Designing a minibinder against an SMI1 / KNR4 family protein

The target is an SMI1 / KNR4 family protein from an unclassified Micromonospora.

Target sequence: MLSGELVERLEKAVGRYGAGIPSPPAETVAALATVGVLPTPDYVEFVARFGGCYVGMPVYGLRNSHLLEAVSCVDLTLRYRRDGWPGTGTGLVIAIDGTGDPIVLDADGVIRRPEHDSATSTVLAPSFHALLDRYVDDWAG

Starting binder sequence: MTPEEREEVVKAFIKLAVQGGRIAYEVMRAYYRRHPDSPLGRLLRQYFNPEPPPPRFTEEEQERLAEEMAEVLAAYQRAVEEARR

A model of the two together, with the target as the first chain:
């Protein structure tokens, strides 16, 4: 679950950049099941509150704000799996970095960025909550 | 630049960074190589490698950041037009 303090910061960022279309938790769980992913409660809560949106980093949901590509996290995950990107076979792609590398919410809840050309991944955060806590845009004051 | 104009430039730049593809990547990378320590240079490092947290900016730096973002948006548009010829 997202802490109240983080939710307040997220609400400010969403007010600045725009929300996506919120998805009820049952819809999110069902959609992610189609790609074999059991989502963590904090990601489900994020999508239920805000949809996919930019909050200091992009976070893809089922239906995203206009700042993000019009592709669901499910379809984004399938794209990387079809391309054979290592480390995308069992988790959910929730973002893309500036070089096109996927940011994956793995089954253990850890956020990783798998390398295209090797079997290695960078751990970006121990959880989705921790990822957001690190990257939420509050650089104005 | 008015606060409203600054916010529109920032949103346009974010859309570029998220959706602008190879041309946007190359324009932003060229800018980063020329100005790695400017406000936008520091932000671009984070966008290319999200392991570091995003930087925080003073009000003066936020104005400079928006000006730099506008410059990069213009360079991107020129690169897109050149690619279409």
């Amino acid at each position: 679950m997202l802490s109240g303090e983080l939710v307040e910061r997220l609400e400010k960022a969403v007010g600045r950049y725009g929300a996506g279309i919120p998805s009820p938790p049952a819809e999110t769980v069902a959609a992610l099941a189609t790609v074999g992913v059991l989502p963590t409660p904090d990601y489900v809560e994020f999508v239920a509150r805000f949809g996919g949106c930019y909050v200091g980093m992009p976070v893809y949901g089922l239906r995203n704000s206009h700042l993000l590509e019009a592709v669901s996290c499910v379809d984004l995950t399938l794209r990387y799996r079809r391309d054979g990107w290592p480390g995308t076979g069992t988790g959910l792609v929730i973002a893309i970095d500036g070089t096109g590398d996927p940011i994956v919410l793995d089954a253990d809840g850890v956020i990783r960025r798998p390398e295209h050309d090797s079997a290695t991944s960078t751990v970006l955060a121990p959880s989705f909550h921790a990822l957001l806590d690190r990257y939420v845009d509050d650089w104005a004051g | 630049m008015t606060p409203e104009e600054r916010e529109e430039v920032v949103k346009a730049f974010i859309k570029l960074a998220v959706q602008g593809g190879r041309i946007a990547y190359e324009v932003m990378r060229a800018y980063y190589r020329r100005h790695p320590d400017s406000p936008l240079g520091r932000l671009l490092r984070q966008y290319f490698n999200p392991e570091p947290p995003p930087p925080r900016f003073t009000e003066e730096e936020q104005e400079r950041l928006a000006e730099e973002m506008a410059e990069v948006l213009a360079a991107y548009q020129r690169a897109v037009e050149e690619a279409r010829r």

All structures and outcomes described here are computed predictions, and none comes from an experiment.

Round 1. The mutation E51A shortens a binder loop glutamate that only grazes the target's R134 and Y135. With it in place, the binder is predicted to outperform the starting design by a wide margin, and it becomes the baseline. A51 lies just within reach of target T122 and L124. Elsewhere, binder E7, L43 and Y47 gain packing against target R16, W139 and D97, respectively, while binder V18 leaves target P58. Since alanine itself touches so little, the benefit may come from removing an acidic side chain and letting the surrounding interface settle.

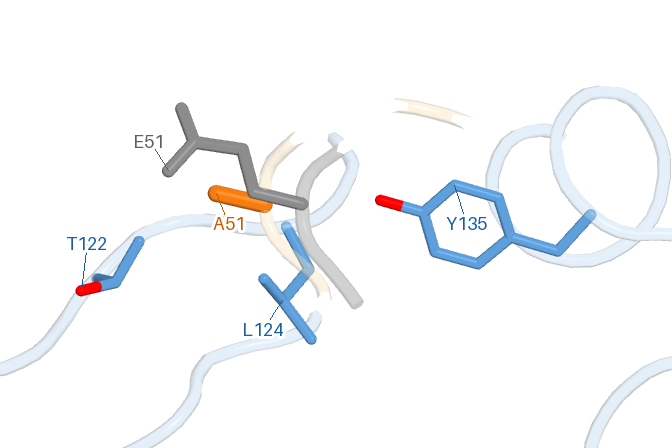
E51A, with the old side chain in gray, the new one in orange, and target T122, L124 and Y135 in blue. Each close-up shows one of several predicted models, with close polar atoms joined by dashes; the text counts only contacts that most of the models share.

Round 2. Y47H changes a tyrosine in binder helix 3 that rests against target D97 and G98 and makes a backbone-to-backbone hydrogen bond with G98. The prediction is that Y47H strengthens binding, so it joins the baseline. Histidine keeps the hydrogen bond and packing at G98 but gives up D97. No added contact explains the gain, although a smaller ring may fit more comfortably beside this target loop.

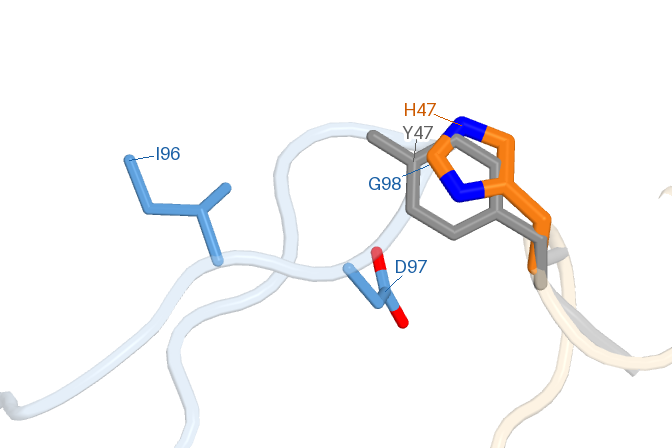
Y47H beside target I96, D97 and G98.

Round 3. E7L in binder helix 1 comes with P52Y and P53D in the loop. E7 packs against target R16 and forms a salt bridge with it, while P52 and P53 brush target Y135 and R134, respectively. Applied together, the mutations are predicted to benefit binding, and all are carried forward. L7 retains the packing on R16, Y52 makes only light contact, and D53 forms a salt bridge with R134. Binder I14 also reaches target L67. The new charge pair is a plausible contributor, but its effect cannot be separated from the other changes.

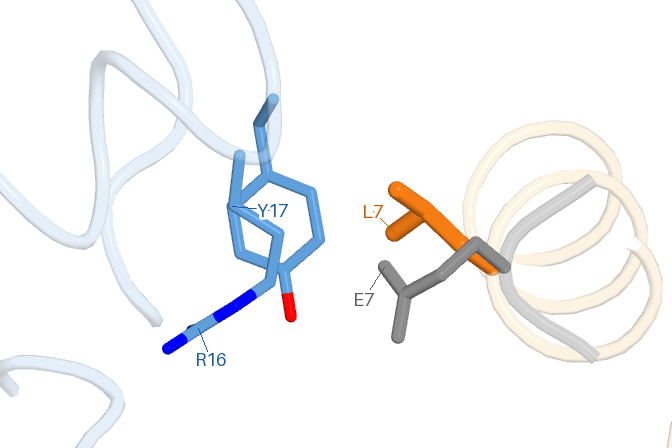
E7L beside target R16 and Y17.

Round 4. P50H and R56V alter the binder's loop, and E59L alters helix 4. P50 nestles against target D97, R113 and L124, with its backbone hydrogen-bonded to target Y135. R56 skims target D138, and E59 has no lasting contact. After these mutations, the binder is expected to bind far more loosely, so the baseline stands. H50 hydrogen-bonds to D97 and packs against target T99 and R113, but loses L124 and Y135. Binder A51 loses a backbone hydrogen bond to target R134, and binder D53 loses its salt bridge. Replacing the rigid proline may rearrange the loop, though the other mutations could contribute.

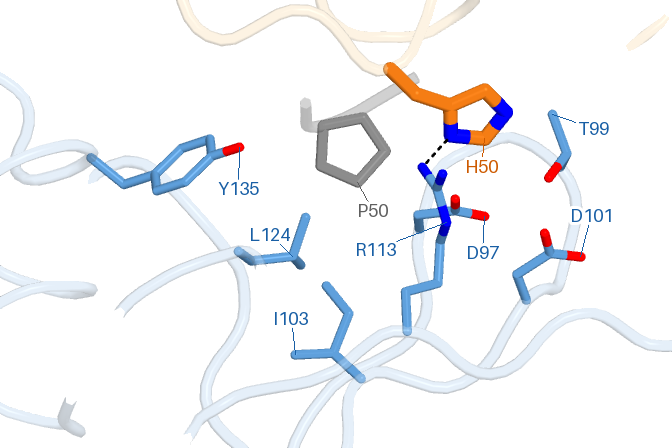
P50H among target D97, T99, R113, L124 and Y135.

Round 5. Q62R replaces a glutamine in binder helix 4 that leans on target W139. With arginine in place, the binder roughly matches the baseline in predicted binding, and the mutation is not kept. R62 lies against target G141 instead, and binder R6, L7 and V10 pick up contacts with target A140. Contacts at the end of a chain, which is often mobile, may be worth little.

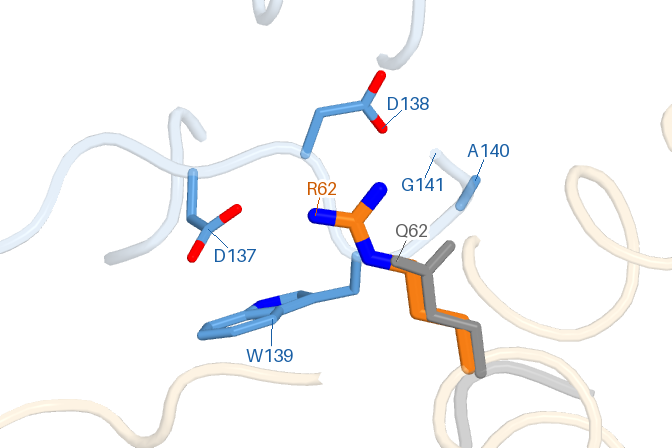
Q62R near target W139, A140 and G141.

Round 6. A75D puts a charge at a position in binder helix 4 that has no stable contact with the target. The expectation is that A75D leaves binding about unchanged, and the baseline stays. D75 also sits clear of the target, which probably explains the tolerance. A new hydrogen bond from the backbone of binder P50 to target R134 brings no evident advantage.

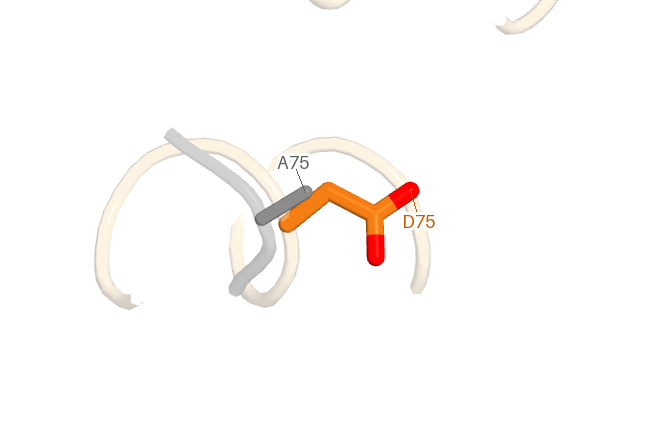
A75D, with no target residue close enough to draw.

Round 7. L7I changes the branching of the leucine in binder helix 1 that packs against target R16. Applied to this binder, it is predicted to be neutral for binding, so leucine remains. I7 only grazes R16, while binder V10 gains contact with target Y17 and binder Q62 with target A140 and G141. Either these gains compensate, or close packing on R16 matters little.

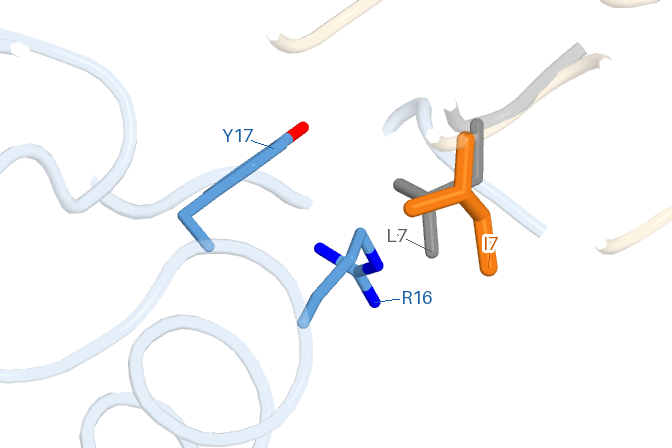
L7I beside target R16 and Y17.

Round 8. A51V in the binder's loop is combined with E59Y and Q62A in helix 4. A51 hydrogen-bonds through its backbone to target R134, E59 has no steady partner, and Q62 rests on target W139. After these mutations, the binder is expected to bind much as before, and none is adopted. V51 keeps the backbone bond, Y59 finds no partner, and A62 scarcely reaches W139. Position 51 seems to accept another small, uncharged side chain, and the packing of Q62 looks dispensable.

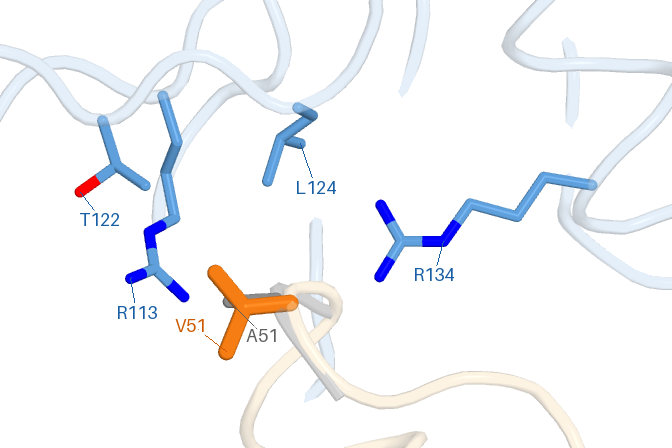
A51V near target R113, T122, L124 and R134.

Round 9. K11I, F48V and Q62L fall in binder helices 1, 3 and 4. K11 lies against target Y17, F48 against target G98 and T99, and Q62 against target W139. With these in place, the binder is predicted to fall far short of the baseline, and the set is dropped. The variant cannot be placed reliably on the target, so its contacts offer no explanation. Since position 62 has tolerated other changes, suspicion falls mainly on K11I and F48V.

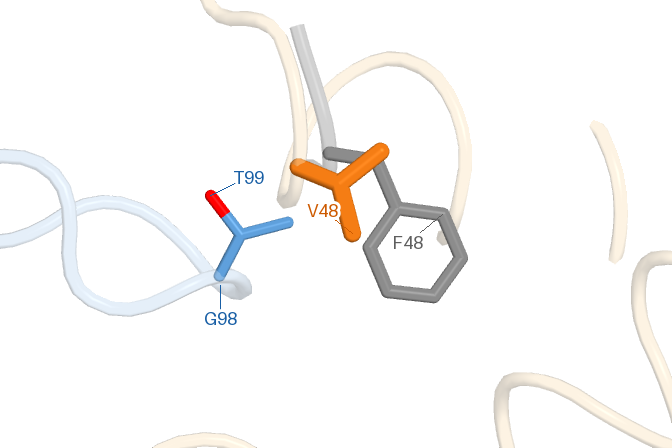
F48V with target G98 and T99.

Round 10. F48Q, on its own, replaces the ring in binder helix 3 that covers target G98 and T99. The prediction is that it greatly weakens binding, so phenylalanine stays. Q48 still touches T99 but no longer packs against G98. Glycine has no side chain and leaves its backbone accessible to a flat ring, and a flexible, polar glutamine probably covers that surface poorly. This also makes F48V a plausible cause of the result in round 9.

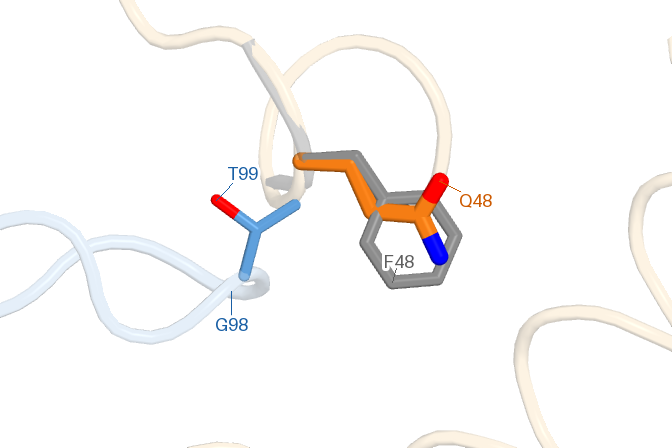
F48Q beside target G98 and T99.

Round 11. Y52V and D53E in the binder's loop accompany Q62E in helix 4. Y52 brushes target R134 and Y135, D53 pairs with R134, and Q62 packs against target W139. Together, the mutations are predicted to be neutral for binding, and the baseline is unchanged. V52 remains peripheral, and E53 preserves the salt bridge, suggesting that either acid can serve. E62 adds hydrogen bonds to the backbone of target A140 and G141, while binder V18 and Q19 lose packing on target P58 and L67, respectively. Once more, extra contact with the target's tail brings no net gain.

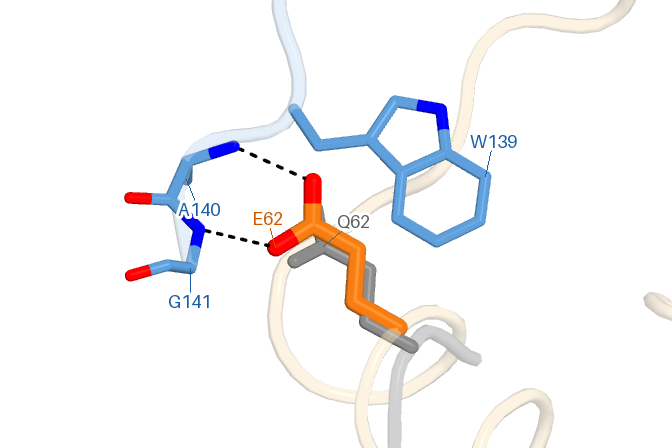
Q62E near target W139, A140 and G141.

Round 12. P50V, Y52W and D53S all lie in the binder's loop. P50 sits against target D97, R113 and L124 and bonds to target Y135, Y52 lightly touches target R134 and Y135, and D53 forms the salt bridge with R134. After these mutations, predicted binding is much looser, and they are discarded. No trustworthy bound arrangement emerges. Losing the proline's constraint, removing the charge or adding a bulky tryptophan could each be responsible.

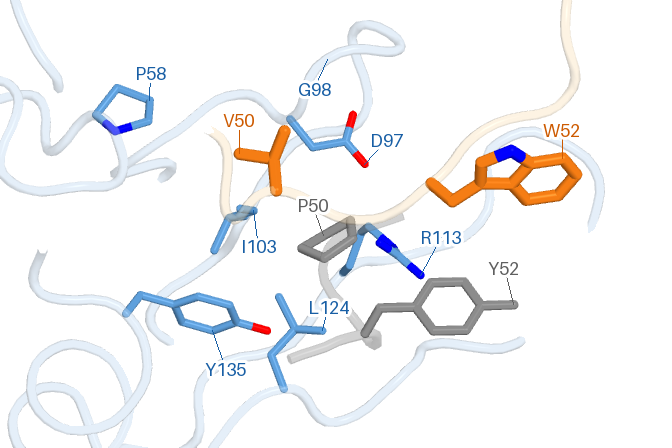
P50V and Y52W with target residues including D97, R113, L124 and Y135.

Round 13. L7M and I14T in binder helix 1 come with D53E in the loop. L7 touches target R16, I14 fits against target Y17, Y54 and L67, and D53 pairs with target R134. With these in place, the binder is predicted to underperform the baseline, which is retained. M7 and E53 keep their partners, but T14 loses Y17 and binder V18 loses target P58. I14T is the likeliest cause, since it puts a smaller, polar side chain into a largely hydrophobic patch.

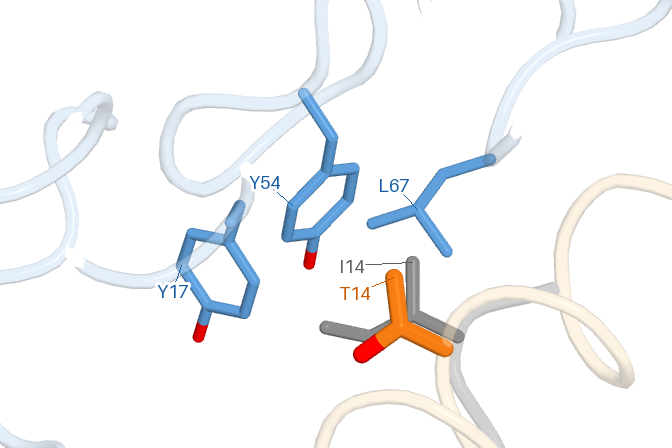
I14T beside target Y17, Y54 and L67.

Round 14. L7M now appears alone, replacing the binder leucine that rests on target R16. The expectation is that it leaves binding essentially unchanged, and it is not carried forward. M7 still packs against R16, although binder I14 slips off target L67 and binder V18 off target P58 and L68. Methionine's tolerance here strengthens the inference that I14T causes the decline in round 13.

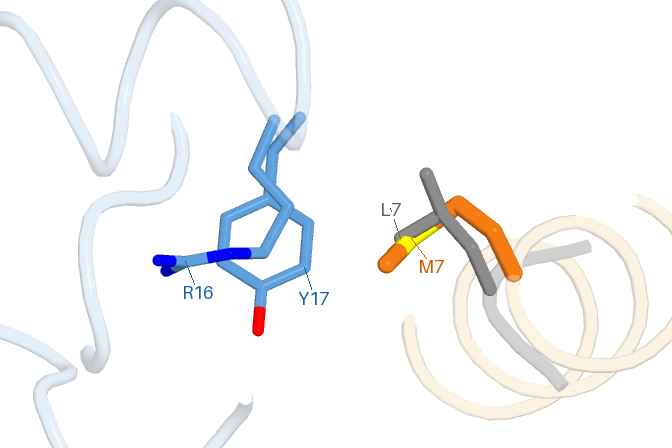
L7M beside target R16 and Y17.

Round 15. P54F replaces a binder loop proline that lies against target R134 and Y135. Applied to this binder, it is predicted to be detrimental to binding, so proline stays. F54 leaves those partners for target W139, and binder Q19 loses its packing on target L67. The larger ring apparently cannot make up for the proline's compact fit or its restraint on the backbone.

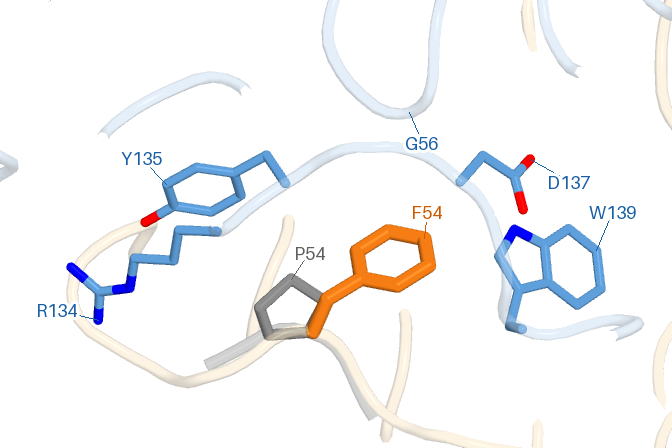
P54F near target R134, Y135 and W139.

Round 16. L43I in binder helix 3 is combined with P50S and A51D in the loop. L43 touches target W139, P50 engages target D97, R113, L124 and Y135, and the backbone of A51 bonds to target R134. After these mutations, the binder is expected to bind far more weakly, and the baseline holds. I43 keeps W139. S50 hydrogen-bonds to D97 and R113 but loses L124 and Y135, while D51 has no stable contact. As in round 4, new hydrogen bonds at position 50 seem a poor trade for proline. An acid at position 51 may also undo the benefit of round 1.

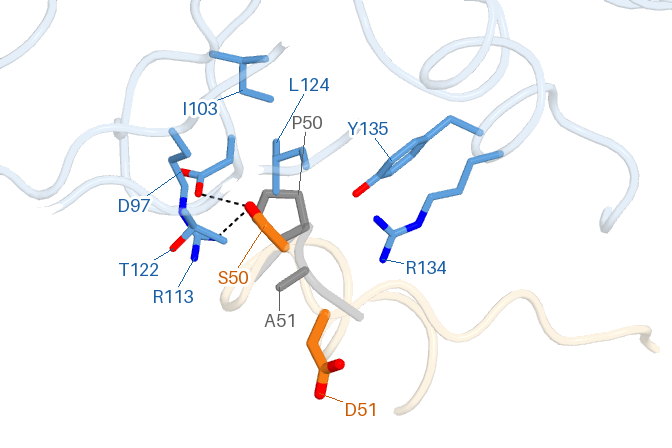
P50S and A51D near target D97, R113, L124, R134 and Y135.

Round 17. K15L in binder helix 1 accompanies N49S and Y52D in the loop. K15 lies along target L67, N49 hydrogen-bonds to target R113, and Y52 skims target R134 and Y135. With these in place, the binder is predicted to perform far below the baseline, and none is kept. Its position on the target is too uncertain to read contacts from. Disturbing the bond to R113 is one possible cause, but no mutation can be singled out.

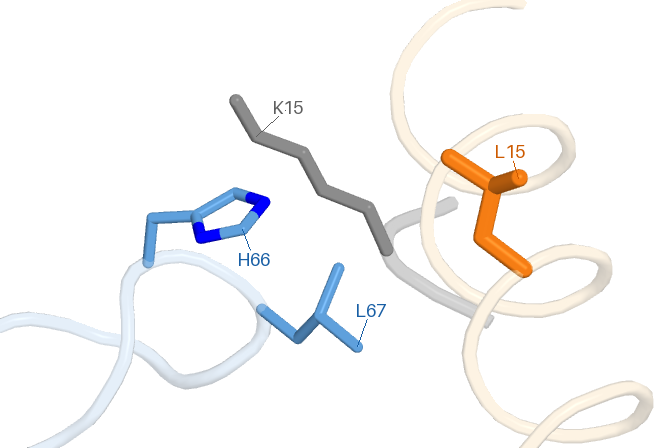
K15L near target H66 and L67, with the variant overlaid on the baseline's pose.

Round 18. I14F and V18I change binder helix 1, and F48N changes helix 3. I14 contacts target Y17, Y54 and L67, V18 contacts target P58 and L68, and F48 covers target G98 and T99. The prediction is that the combination sharply weakens binding, so it is set aside. F14 loses L67, I18 trades P58 for target Y54, and binder Y25 leaves T99. N48 still touches G98 and T99, yet round 10 suggests that an amide is a poor substitute for the ring. Crowding along helix 1 may add to the cost.

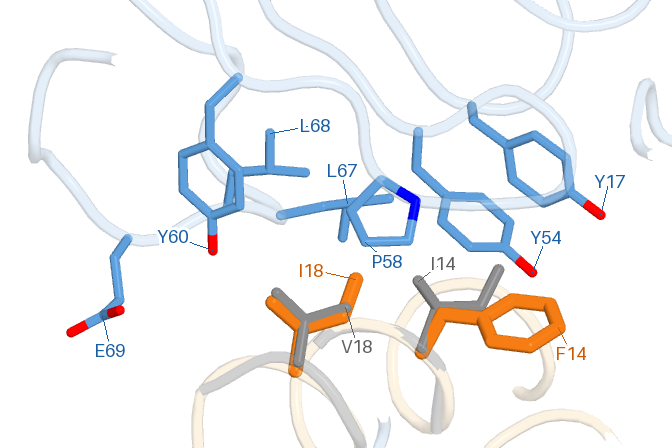
V18I and I14F among target Y17, Y54, P58, L67 and L68.

Round 19. P54Q puts a flexible, polar residue in place of the binder loop proline that packs against target R134 and Y135. The mutation is predicted to be detrimental to binding and is not adopted. Q54 keeps Y135 but loses R134. Glutamine and phenylalanine both give up that contact and both free the backbone, which suggests that proline's particular shape matters here.

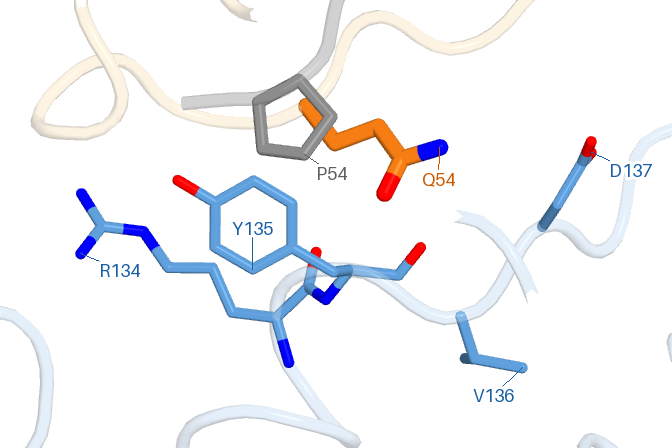
P54Q near target R134, Y135, V136 and D137.

The best design overall is the baseline reached in round 3, carrying E7L, Y47H, E51A, P52Y and P53D. It is predicted to bind far better than the starting design, and its interface is modelled with confidence.

Final binder sequence: MTPEERLEVVKAFIKLAVQGGRIAYEVMRAYYRRHPDSPLGRLLRQHFNPAYDPPRFTEEEQERLAEEMAEVLAAYQRAVEEARR

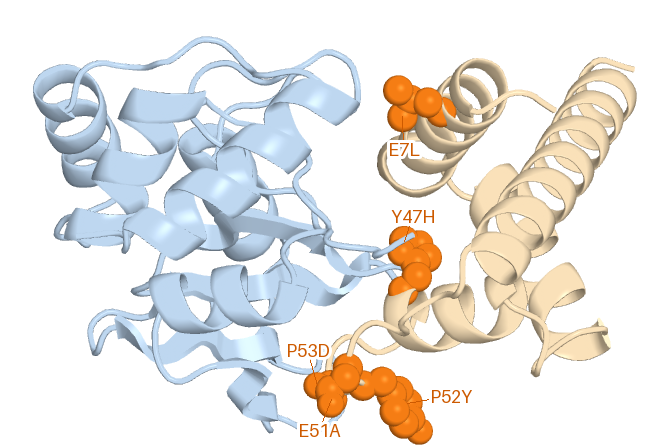
The whole final complex, with the target in pale blue, the binder in pale orange, and side chains that differ from the start as orange spheres.

The predictions favor a binder whose helix 3 and following loop fit closely against the target's D97 to T99 stretch, R113, R134 and Y135. Single mutations give the clearest preferences on the binder: histidine over tyrosine at 47, phenylalanine over glutamine at 48, alanine over glutamate at 51, and proline at 54. Combined mutations suggest, less firmly, keeping proline at 50, a hydrogen-bonding asparagine at 49, and an acid at 53 to pair with target R134.

In binder helix 1, the predictions favor a medium-sized hydrophobic residue at 14, facing target Y17, Y54 and L67. Binder Q19 hydrogen-bonds to the backbone of target H66 to L68, and binder V10, L43, F57 and L65 gather around target W139, though none of these is tested alone. Binder positions 7, 62 and 75 tolerate the single changes tried, and extra contacts with the target's tail offer no predicted gain. The changes to avoid, according to these predictions, are replacing the loop prolines at 50 and 54, making 48 or probably 14 polar, and returning an acid to 51.